The target is the YjeF N-terminal domain of the bifunctional NAD(P)H-hydrate repair enzyme Nnr from Thermotoga maritima.

Target sequence: MKEIDELTIKEYGVDSRILMERAGISVVLAMEEELGNLSDYRFLVLCGGGNNGGDGFVVARNLLGVVKDVLVVFLGKKKTPDCEYNYGLYKKFGGKVVEQFEPSILNEFDVVVDAIFGTGLRGEITGEYAEIINLVNKSGKVVVSVDVPSGIDSNTGKVLRTAVKADLTVTFGVPKIGHILFPGRDLTGKLKVANIGHPVHLIN

Starting nanobody (VHH), numbered sequentially rather than by an antibody scheme: QLQLVESGGGLVQAGGSLRLSCTASGSVSLMGWFRQGPGKEREFVAYIYISDGTIYYADSVKGRFTISRDNAKNTLYLQMNSLKSEDTAVYYCAARAGRPIGRLVWGKGTRVTVSS

Predicted structure:
């Protein structure tokens, strides 16, 4: 999948921000399809600093003004260029970002969007992320994962210490091995594979 | 709208047992229990995910409480054994609709009092 993104950007000239915009929009559309009318829902969006977090900022921006509440918790350290770009747009649209996850914050929201880690996850989840993931899993809130449930190895389906249990996962281009193999399959929930503009022959 | 009806609360001596039940009026994707003790915030007790049967327990009740379900009656049970005075609380059934997936809704609660 990373190679397909790189070929699409480098060889075919599709701007990476176009792919990210379509990815975030696809998540919003999938949530509307699965939850129905979103206007009365309150959304907590958990963003890492990678491109998965960038997709999360696109999701959050596209929810502003059309749902009951949106808050981003930024859990990363550094941002990739596309994540930084979409963080900036989200803030310019009047979006709120906090950098600390207090457990009581979950009580203020109905839906958690998991945009912490995607296919770029390496090594086991650190203690702070593990605590947040475990709290999300115990919250009873609706959980939507961007690309891959955070904590699943997208290449093996193994849990890397702990992982999000999603009700809905929206992935881009193709399903990943981590969606198909257990335990990742059980943690994926309902899987939707979105077309975000890759050349068709790269995803066959 | 999803409706939840709890029953089974009451007064019990420490070390005793009690079984709570909750019946849902419609399809659910998740069912479980929270509780609120005197002067405390509402806290998680146990959940079951309907699709795959995954169960989570709070650490404070692990090994003493068991969640089970009767699919035919759309009813969730909480078997509470080895009860302690700190288990005294109002116990709330909680659930999410299964189709479409809805937000968490609550029952009215059933009171459990554990006497020493």
């Amino acid at each position: 999948m990373k190679e397909i993104d790189e070929l699409t950007i480098k060889e075919y000239g599709v701007d990476s921000r176009i792919l990210m915009e379509r990815a975030g929009i696809s998540v919003v559309l999938a949530m509307e399809e699965e939850l129905g009318n979103l206007s009365d829902y309150r959304f907590l969006v958990l963003c890492g600093g990678g491109n998965n977090g960038g997709d999360g900022f696109v999701v959050a921006r596209n929810l502003l003004g059309v749902v009951k509440d949106v808050l981003v918790v930024f859990l990363g350290k550094k941002k990739t260029p596309d994540c930084e770009y979409n963080y900036g747009l989200y803030k310019k649209f009047g979006g709120k970002v906090v950098e600390q996850f207090e457990p009581s914050i979950l009580n203020e929201f109905d839906v958690v969007v998991d945009a912490i880690f995607g296919t770029g996850l390496r090594g086991e989840i650190t203690g702070e992320y593990a605590e947040i993931i475990n709290l999300v899993n115990k919250s009873g809130k609706v959980v939507v994962s961007v690309d891959v449930p955070s904590g699943i190895d997208s290449n093996t389906g193994k849990v890397l210490r702990t992982a999000v249990k999603a009700d809905l996962t929206v992935t881009f281009g193709v399903p990943k091995i981590g969606h198909i193999l257990f335990p990742g399959r059980d943690l994926t929930g309902k899987l939707k594979v979105a077309n975000i503009g890759h050349p068709v022959h790269l995803i066959n | 709208q999803l409706q939840l009806v709890e029953s089974g609360g009451g007064l019990v001596q420490a070390g005793g047992s009690l079984r709570l039940s909750c019946t849902a009026s419609g399809s659910v994707s998740l069912m479980g229990w929270f509780r609120q003790g005197p002067g405390k915030e509402r806290e998680f007790v146990a959940y079951i995910y309907i699709s795959d049967g995954t169960i989570y327990y709070a650490d404070s009740v692990k090994g003493r409480f068991t969640i089970s379900r009767d699919n035919a009656k759309n009813t969730l049970y909480l078997q509470m054994n080895s009860l302690k005075s700190e288990d005294t609380a109002v116990y709330y059934c909680a659930a999410r609709a299964g189709r479409p997936i809805g937000r968490l809704v609550w029952g009215k609660g059933t009171r459990v009092t554990v006497s020493s």

All structures and effects on binding here are computed by a model, not measured.

## Mutant 1: R96L

Q: What happens when R96L puts leucine in place of arginine in the binder's CDR3 loop?

A: Predicted affinity decreases, and the starting design stays. R96 forms a salt bridge with target D167, hydrogen-bonds to the backbone of target K141 and rests against target V142. Leucine's side chain can make neither polar interaction, which may be why the model cannot place this mutant reliably.

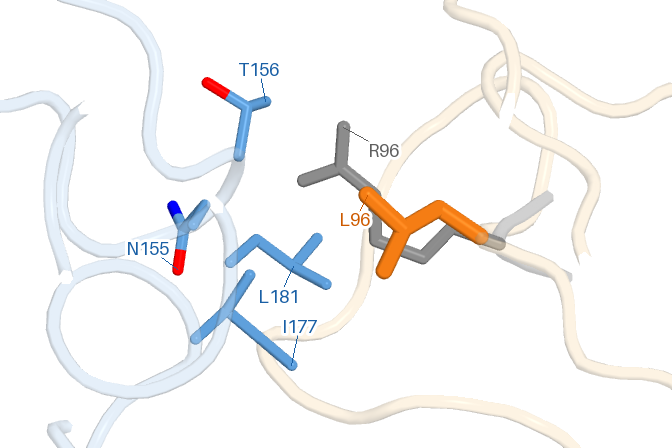
R96L near target N155, T156, I177 and L181, with the old binder overlaid on the new pose, the old side chain gray, the new one orange and target residues blue. In every panel, a dashed line is a polar contact in that particular model; a bond that most other predictions lack is treated as absent in the text.

## Mutant 2: R96E

Q: How does R96E, a charge reversal at the same position, fare?

A: It is predicted to bind far worse than the starting design, and no dependable pose emerges. Glutamate would bring a negative charge toward target D167, probably turning an attraction into a repulsion.

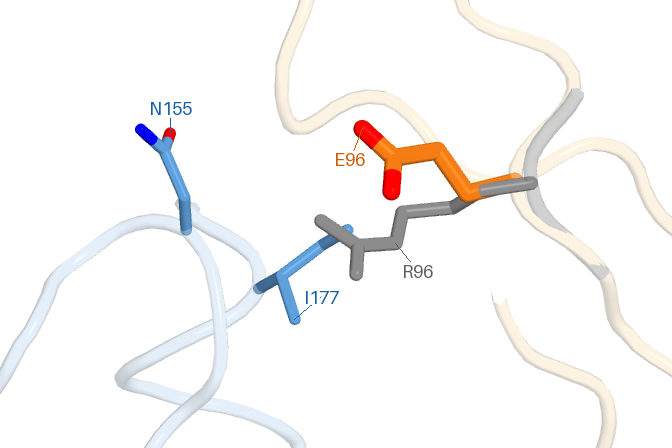
R96E with target N155 and I177, the old binder superposed on the new pose.

## Mutant 3: R103L

Q: Farther along CDR3, what does R103L do?

A: The mutant is inferior by the score and is dropped. R103 hydrogen-bonds to the backbone of target D40 and lies against target Y41 and D110. The leucine mutant's placement is uncertain, but a hydrocarbon side chain gives up both the hydrogen bond and a positive charge that likely suits this acidic patch.

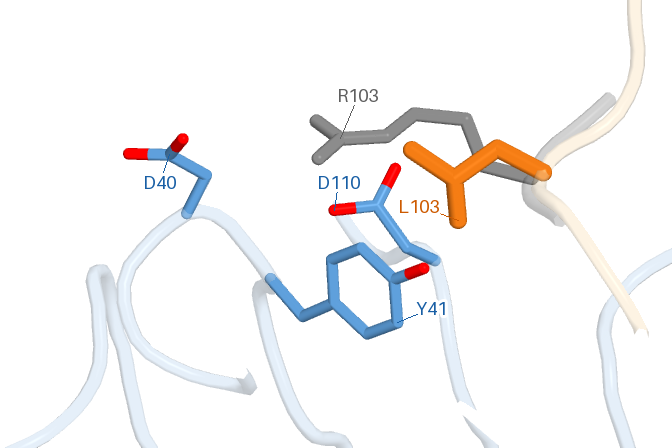
R103L beside target D40, Y41 and D110.

## Mutant 4: G102V

Q: What is the effect of adding a side chain in CDR3 with G102V?

A: Predicted affinity decreases sharply, so glycine stays. G102 only grazes target Y41 and V142, and with valine the model finds no convincing pose. A branched side chain may not fit here, or the loop may need a backbone shape that glycine adopts most easily.

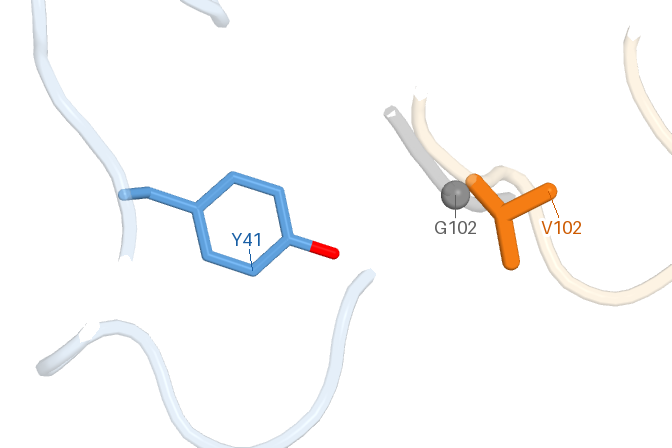
G102V beside target Y41.

## Mutant 5: D52Y

Q: In the binder's CDR2, how does D52Y compare with the starting design?

A: It is far inferior by the score and is discarded. D52 forms a salt bridge with target K165, though it also sits near the like charge of target D186. Tyrosine leaves the binding geometry unresolved. Losing the bridge or adding bulk presumably outweighs any relief from repulsion.

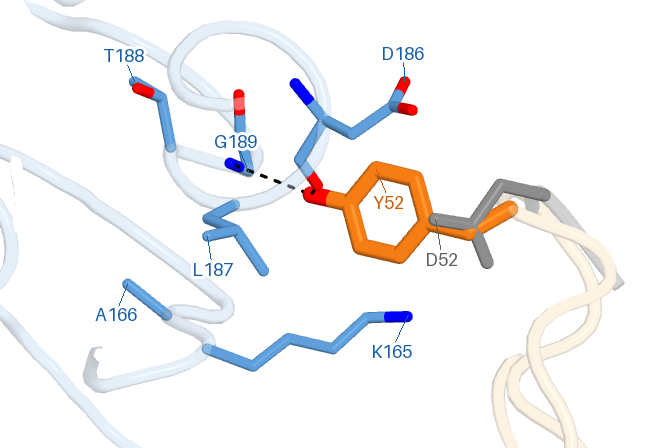
D52Y with target residues including K165, D186 and L187.

## Mutant 6: R103K

Q: What follows when R103K exchanges one positive CDR3 side chain for another?

A: Predicted affinity increases greatly, making this the best design so far. Lysine keeps the hydrogen bond to the target's D40 backbone and the packing with its Y41 and D110, and adds a salt bridge to that D110. Elsewhere, binder I101 gains a backbone-to-backbone hydrogen bond with target E34, and binder Y56 meets target K165. The shorter side chain seems to position its charge better and let the loop settle.

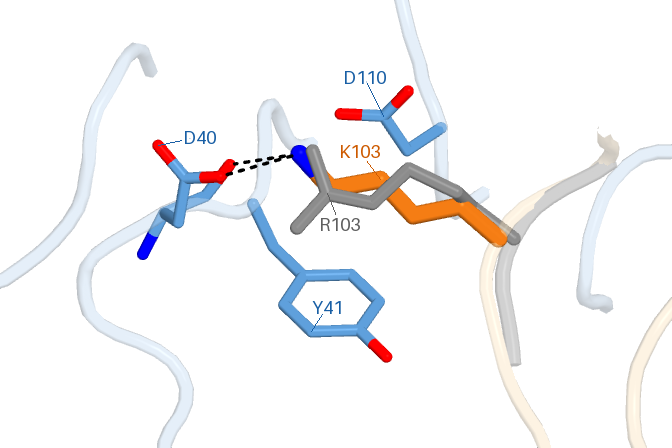
R103K among target D40, Y41 and D110.

## Mutant 7: I101F

Q: With R103K carried forward, what does an aromatic ring in CDR3, I101F, do?

A: The mutant is predicted to bind worse, and isoleucine stays. I101 nestles against the hydrophobic target residues L35 and V142. Phenylalanine keeps the backbone hydrogen bonds to target E34 and Y41 and still meets L35, but trades V142 for target D167, probably a poorer partner for a nonpolar ring. New contacts elsewhere, including a salt bridge from binder D59 to target K138, do not compensate.

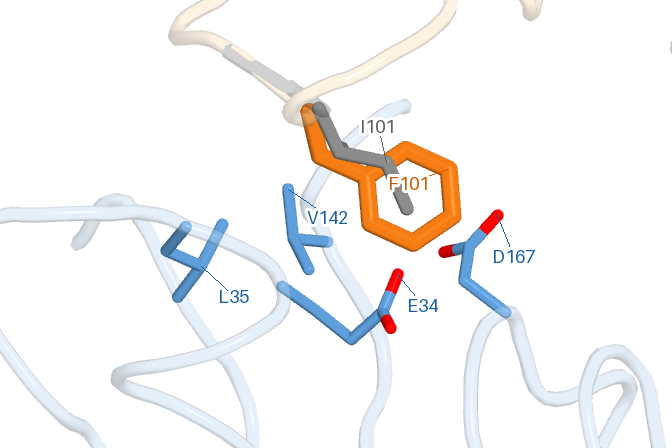
I101F with target E34, L35, V142 and D167.

## Mutant 8: Y56I

Q: How does the design respond to Y56I, at the far end of CDR2?

A: Predicted affinity increases, and Y56I joins R103K in the best design so far. The tyrosine leans on target K165, whereas the smaller isoleucine has no consistent target contact in this mutant. The contacts do not explain the gain.

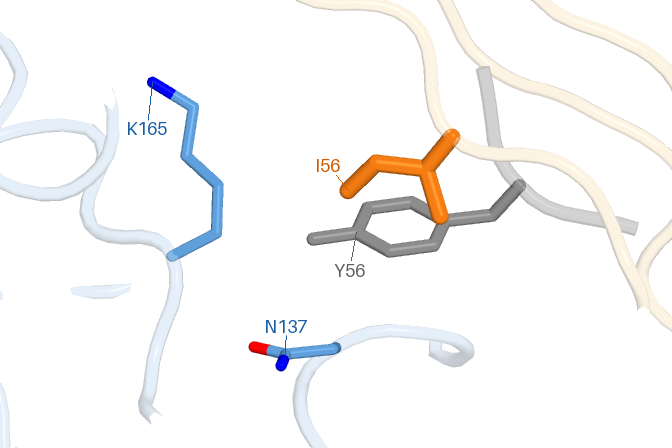
Y56I with target N137 and K165.

## Mutant 9: R96L

Q: What does R96L do in a binder that now carries R103K and Y56I?

A: It is predicted to bind far worse than the best design so far. Arginine still links to the target's D167, V142 and K141 backbone, and leucine again yields no trustworthy pose. The two retained edits apparently cannot stand in for this polar anchor.

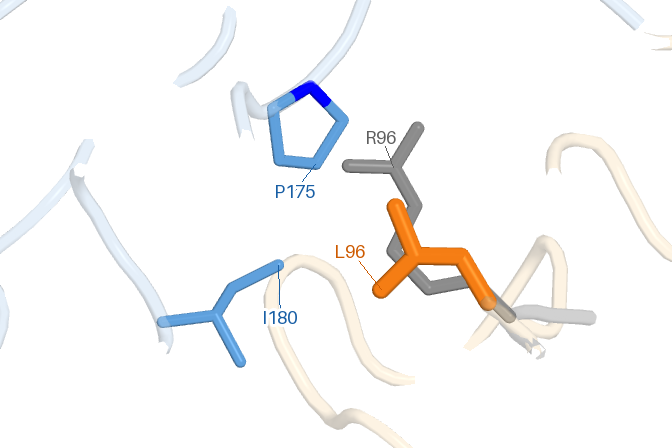
R96L with target P175 and I180, the old binder overlaid on the new pose.

## Mutant 10: K103M

Q: What happens with K103M, which keeps a long, flexible side chain but removes its charge?

A: Predicted affinity decreases steeply, so lysine stays. Methionine touches target Y41, D110, V111 and V142, but lacks lysine's salt bridge to D110 and its hydrogen bond to the backbone of target D40. Binder I101 also loses its backbone hydrogen bond to target Y41. Nonpolar packing appears a poor substitute for these polar links.

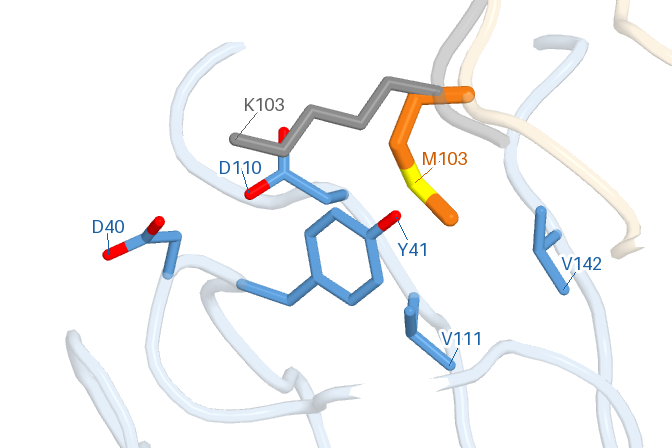
K103M among target D40, Y41, D110, V111 and V142.

## Mutant 11: Y47E

Q: At the start of CDR2, how does Y47E fare?

A: This mutant is far inferior by the score and is set aside. Y47 lies against target K138 and G140, where a helix gives way to a loop, and hydrogen-bonds to their backbone. With glutamate, the model cannot settle on a pose. The loss of both a broad ring and a hydrogen-bond donor is a plausible cause.

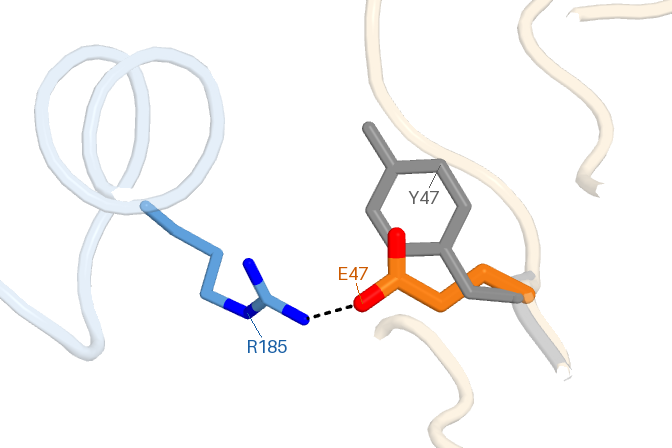
Y47E with target R185, the old binder superposed on the new pose.

## Mutant 12: K103V

Q: What does a short, branched side chain do in the CDR3 edit K103V?

A: The mutant is predicted to bind far worse, and lysine remains. Valine still touches target Y41 and D110, but the salt bridge and the hydrogen bond to target D40 disappear, as does binder I101's bond to Y41. Binder R99 gains a salt bridge with target E34 while nearing the like charge of target K190. Together with leucine and methionine, valine suggests that position 103 needs a positive hydrogen-bond donor.

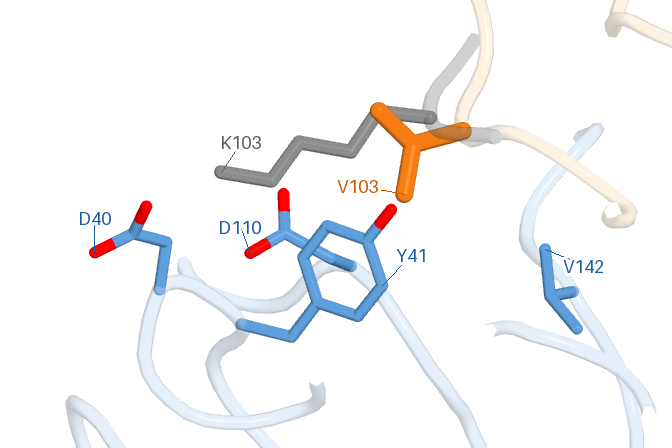
K103V with target D40, Y41, D110 and V142.

## Mutant 13: Y49D

Q: What is the result of placing an acid in CDR2 with Y49D?

A: There is a large decrease in predicted affinity, and tyrosine stays. Y49 rests against target K165. Aspartate might in principle pair with that lysine, but no reliable complex is predicted. The ring probably offers the lysine's long side chain a surface that a short acid cannot.

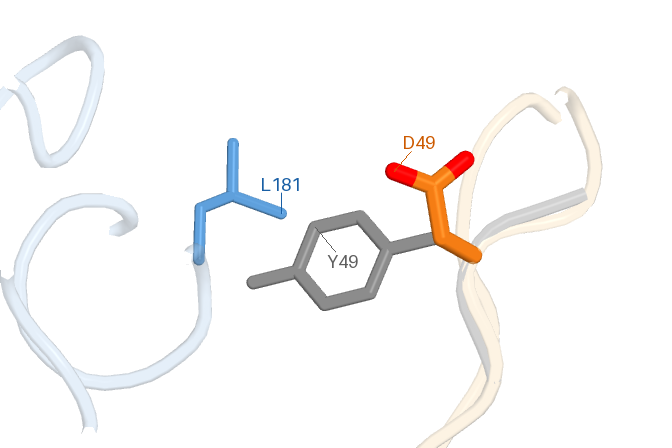
Y49D with target L181, the old binder overlaid on the new pose.

## Mutant 14: T54Y

Q: How does a larger CDR2 side chain, T54Y, compare?

A: It is slightly superior by the score and becomes the best design so far, retaining R103K and Y56I. Threonine contacts only target K165, while tyrosine also reaches D186 and L187 in a target helix. Binder D52 also no longer sits close to the negative D186. Either change could account for the small gain.

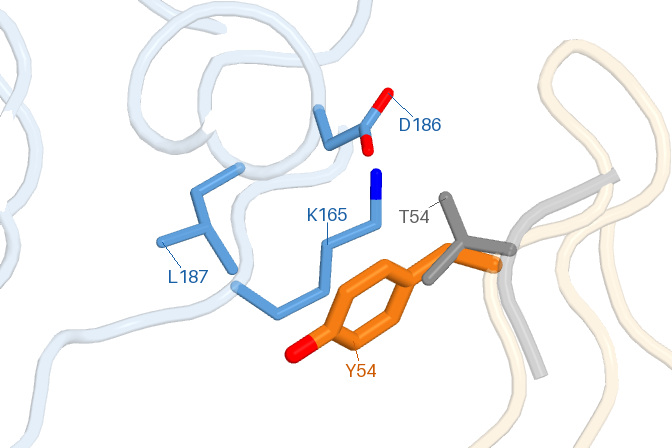
T54Y beside target K165, D186 and L187.

## Mutant 15: P100I

Q: What happens when P100I replaces the proline in CDR3?

A: Predicted affinity decreases greatly, so proline stays. P100 fits against target L35 and G36, whereas isoleucine finds no lasting contact. Binder I101 loses its backbone hydrogen bonds to target E34 and Y41, and new bonds from binder Y47 and R96 to the target backbone do not make up the difference. Proline's rigid ring likely holds the loop in shape.

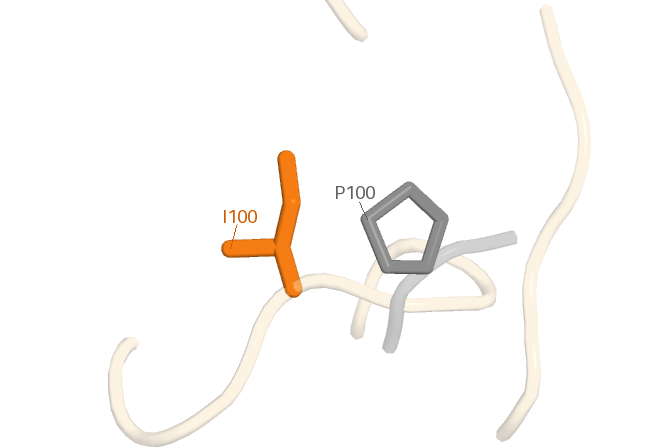
P100I, with the old binder superposed on the new pose and no target residue near enough to draw.

## Mutant 16: I101P

Q: What does a second consecutive proline, introduced by I101P, do to the design?

A: The mutant is far inferior by the score and is not kept. Proline retains the contact with target L35 and the backbone bond to target Y41, but loses target V142 and the backbone bond with target E34, consistent with its lack of an amide hydrogen. The disturbance seems to spread: binder K103 loses its links to target D40 and Y41 and its salt bridge, and ends up near the positive target residues R42 and K68.

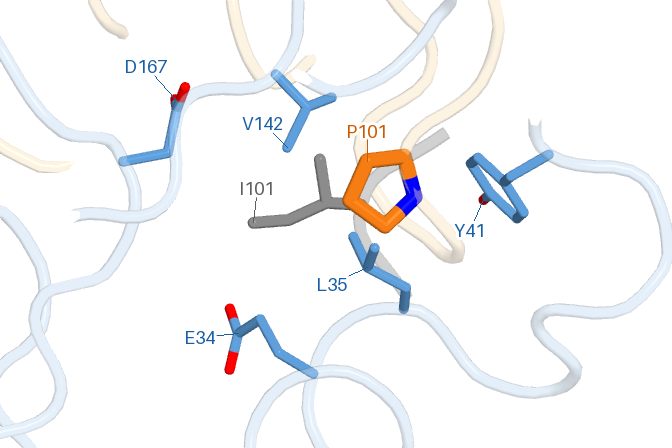
I101P with target E34, L35, Y41, V142 and D167.

## Mutant 17: L104Q

Q: Near the end of CDR3, how does the polar edit L104Q fare?

A: Predicted affinity is essentially unchanged, and the best design so far keeps leucine. L104 sits against target G140, while glutamine only brushes target S139 and G140. Binder R96 also loses its hydrogen bond to the backbone of target K141, so neither that bond nor leucine's packing appears essential here.

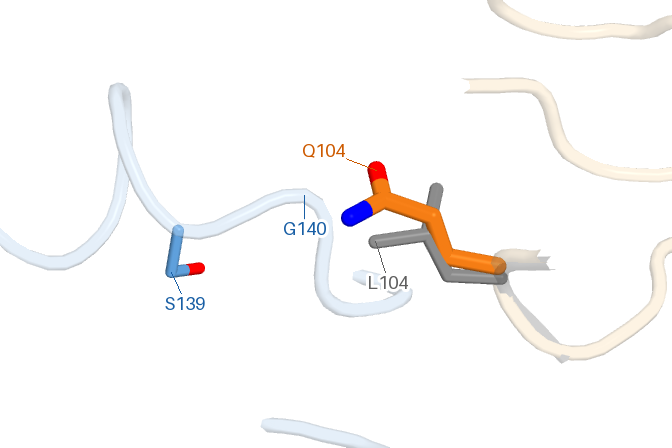
L104Q beside target S139 and G140.

## Mutant 18: P100L

Q: What follows when P100L puts leucine at the CDR3 proline?

A: The mutant is predicted to bind far worse, and proline is retained. Leucine gives up the contacts with target L35 and G36 and merely skims target Y41. Binder I101 loses its backbone bond with target E34, and binder K103 loses its hold on target D40 and Y41. As with isoleucine, this suggests that loop shape matters more here than hydrophobicity.

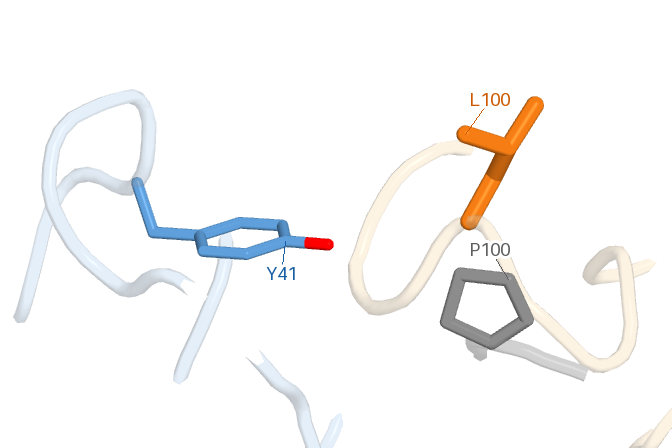
P100L with target Y41, the old binder overlaid on the new pose.

## The best design overall

Mutant 14, carrying T54Y, Y56I and R103K, is the best design overall. It is predicted to bind far better than the starting design, and its interface is modelled with confidence.

Final sequence: QLQLVESGGGLVQAGGSLRLSCTASGSVSLMGWFRQGPGKEREFVAYIYISDGYIIYADSVKGRFTISRDNAKNTLYLQMNSLKSEDTAVYYCAARAGRPIGKLVWGKGTRVTVSS

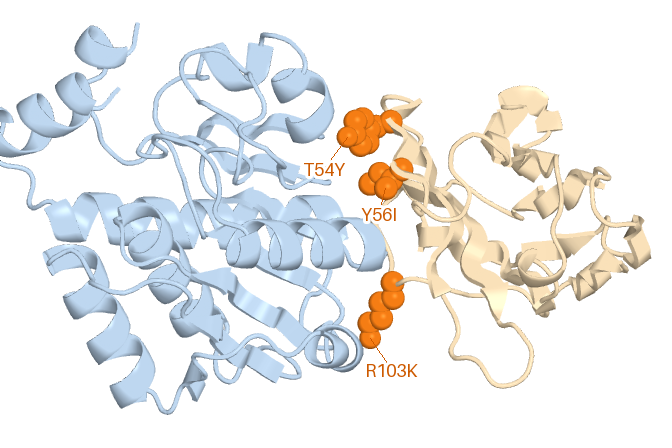
The whole final complex, with the target pale blue, the binder pale orange and the side chains changed by T54Y, Y56I and R103K as orange spheres.

## What this target wants from a binder

The predictions favor two positive anchors in the binder's CDR3: arginine at 96, paired with target D167, and lysine rather than arginine at 103, paired with target D110 and the D40 backbone. Between them, they favor proline at 100, glycine at 102 and an aliphatic isoleucine at 101, whose side chain meets target L35 and V142 while its backbone bonds to target E34 and Y41.

In and around CDR2, they favor tyrosine at 47 against target K138 to G140, and the binder's aromatic Y49 and acidic D52 around target K165. Tyrosine at 54 adds a little and reaches target D186 and L187. Isoleucine is preferred to tyrosine at 56 for unclear reasons, though it touches target N137 in the final complex. Position 104 accepts leucine or glutamine.

The predictions argue against removing the binder's charges at 52, 96 or 103, replacing its rings at 47 or 49 with acids, putting phenylalanine or proline at 101, or disturbing the proline and glycine that appear to shape CDR3.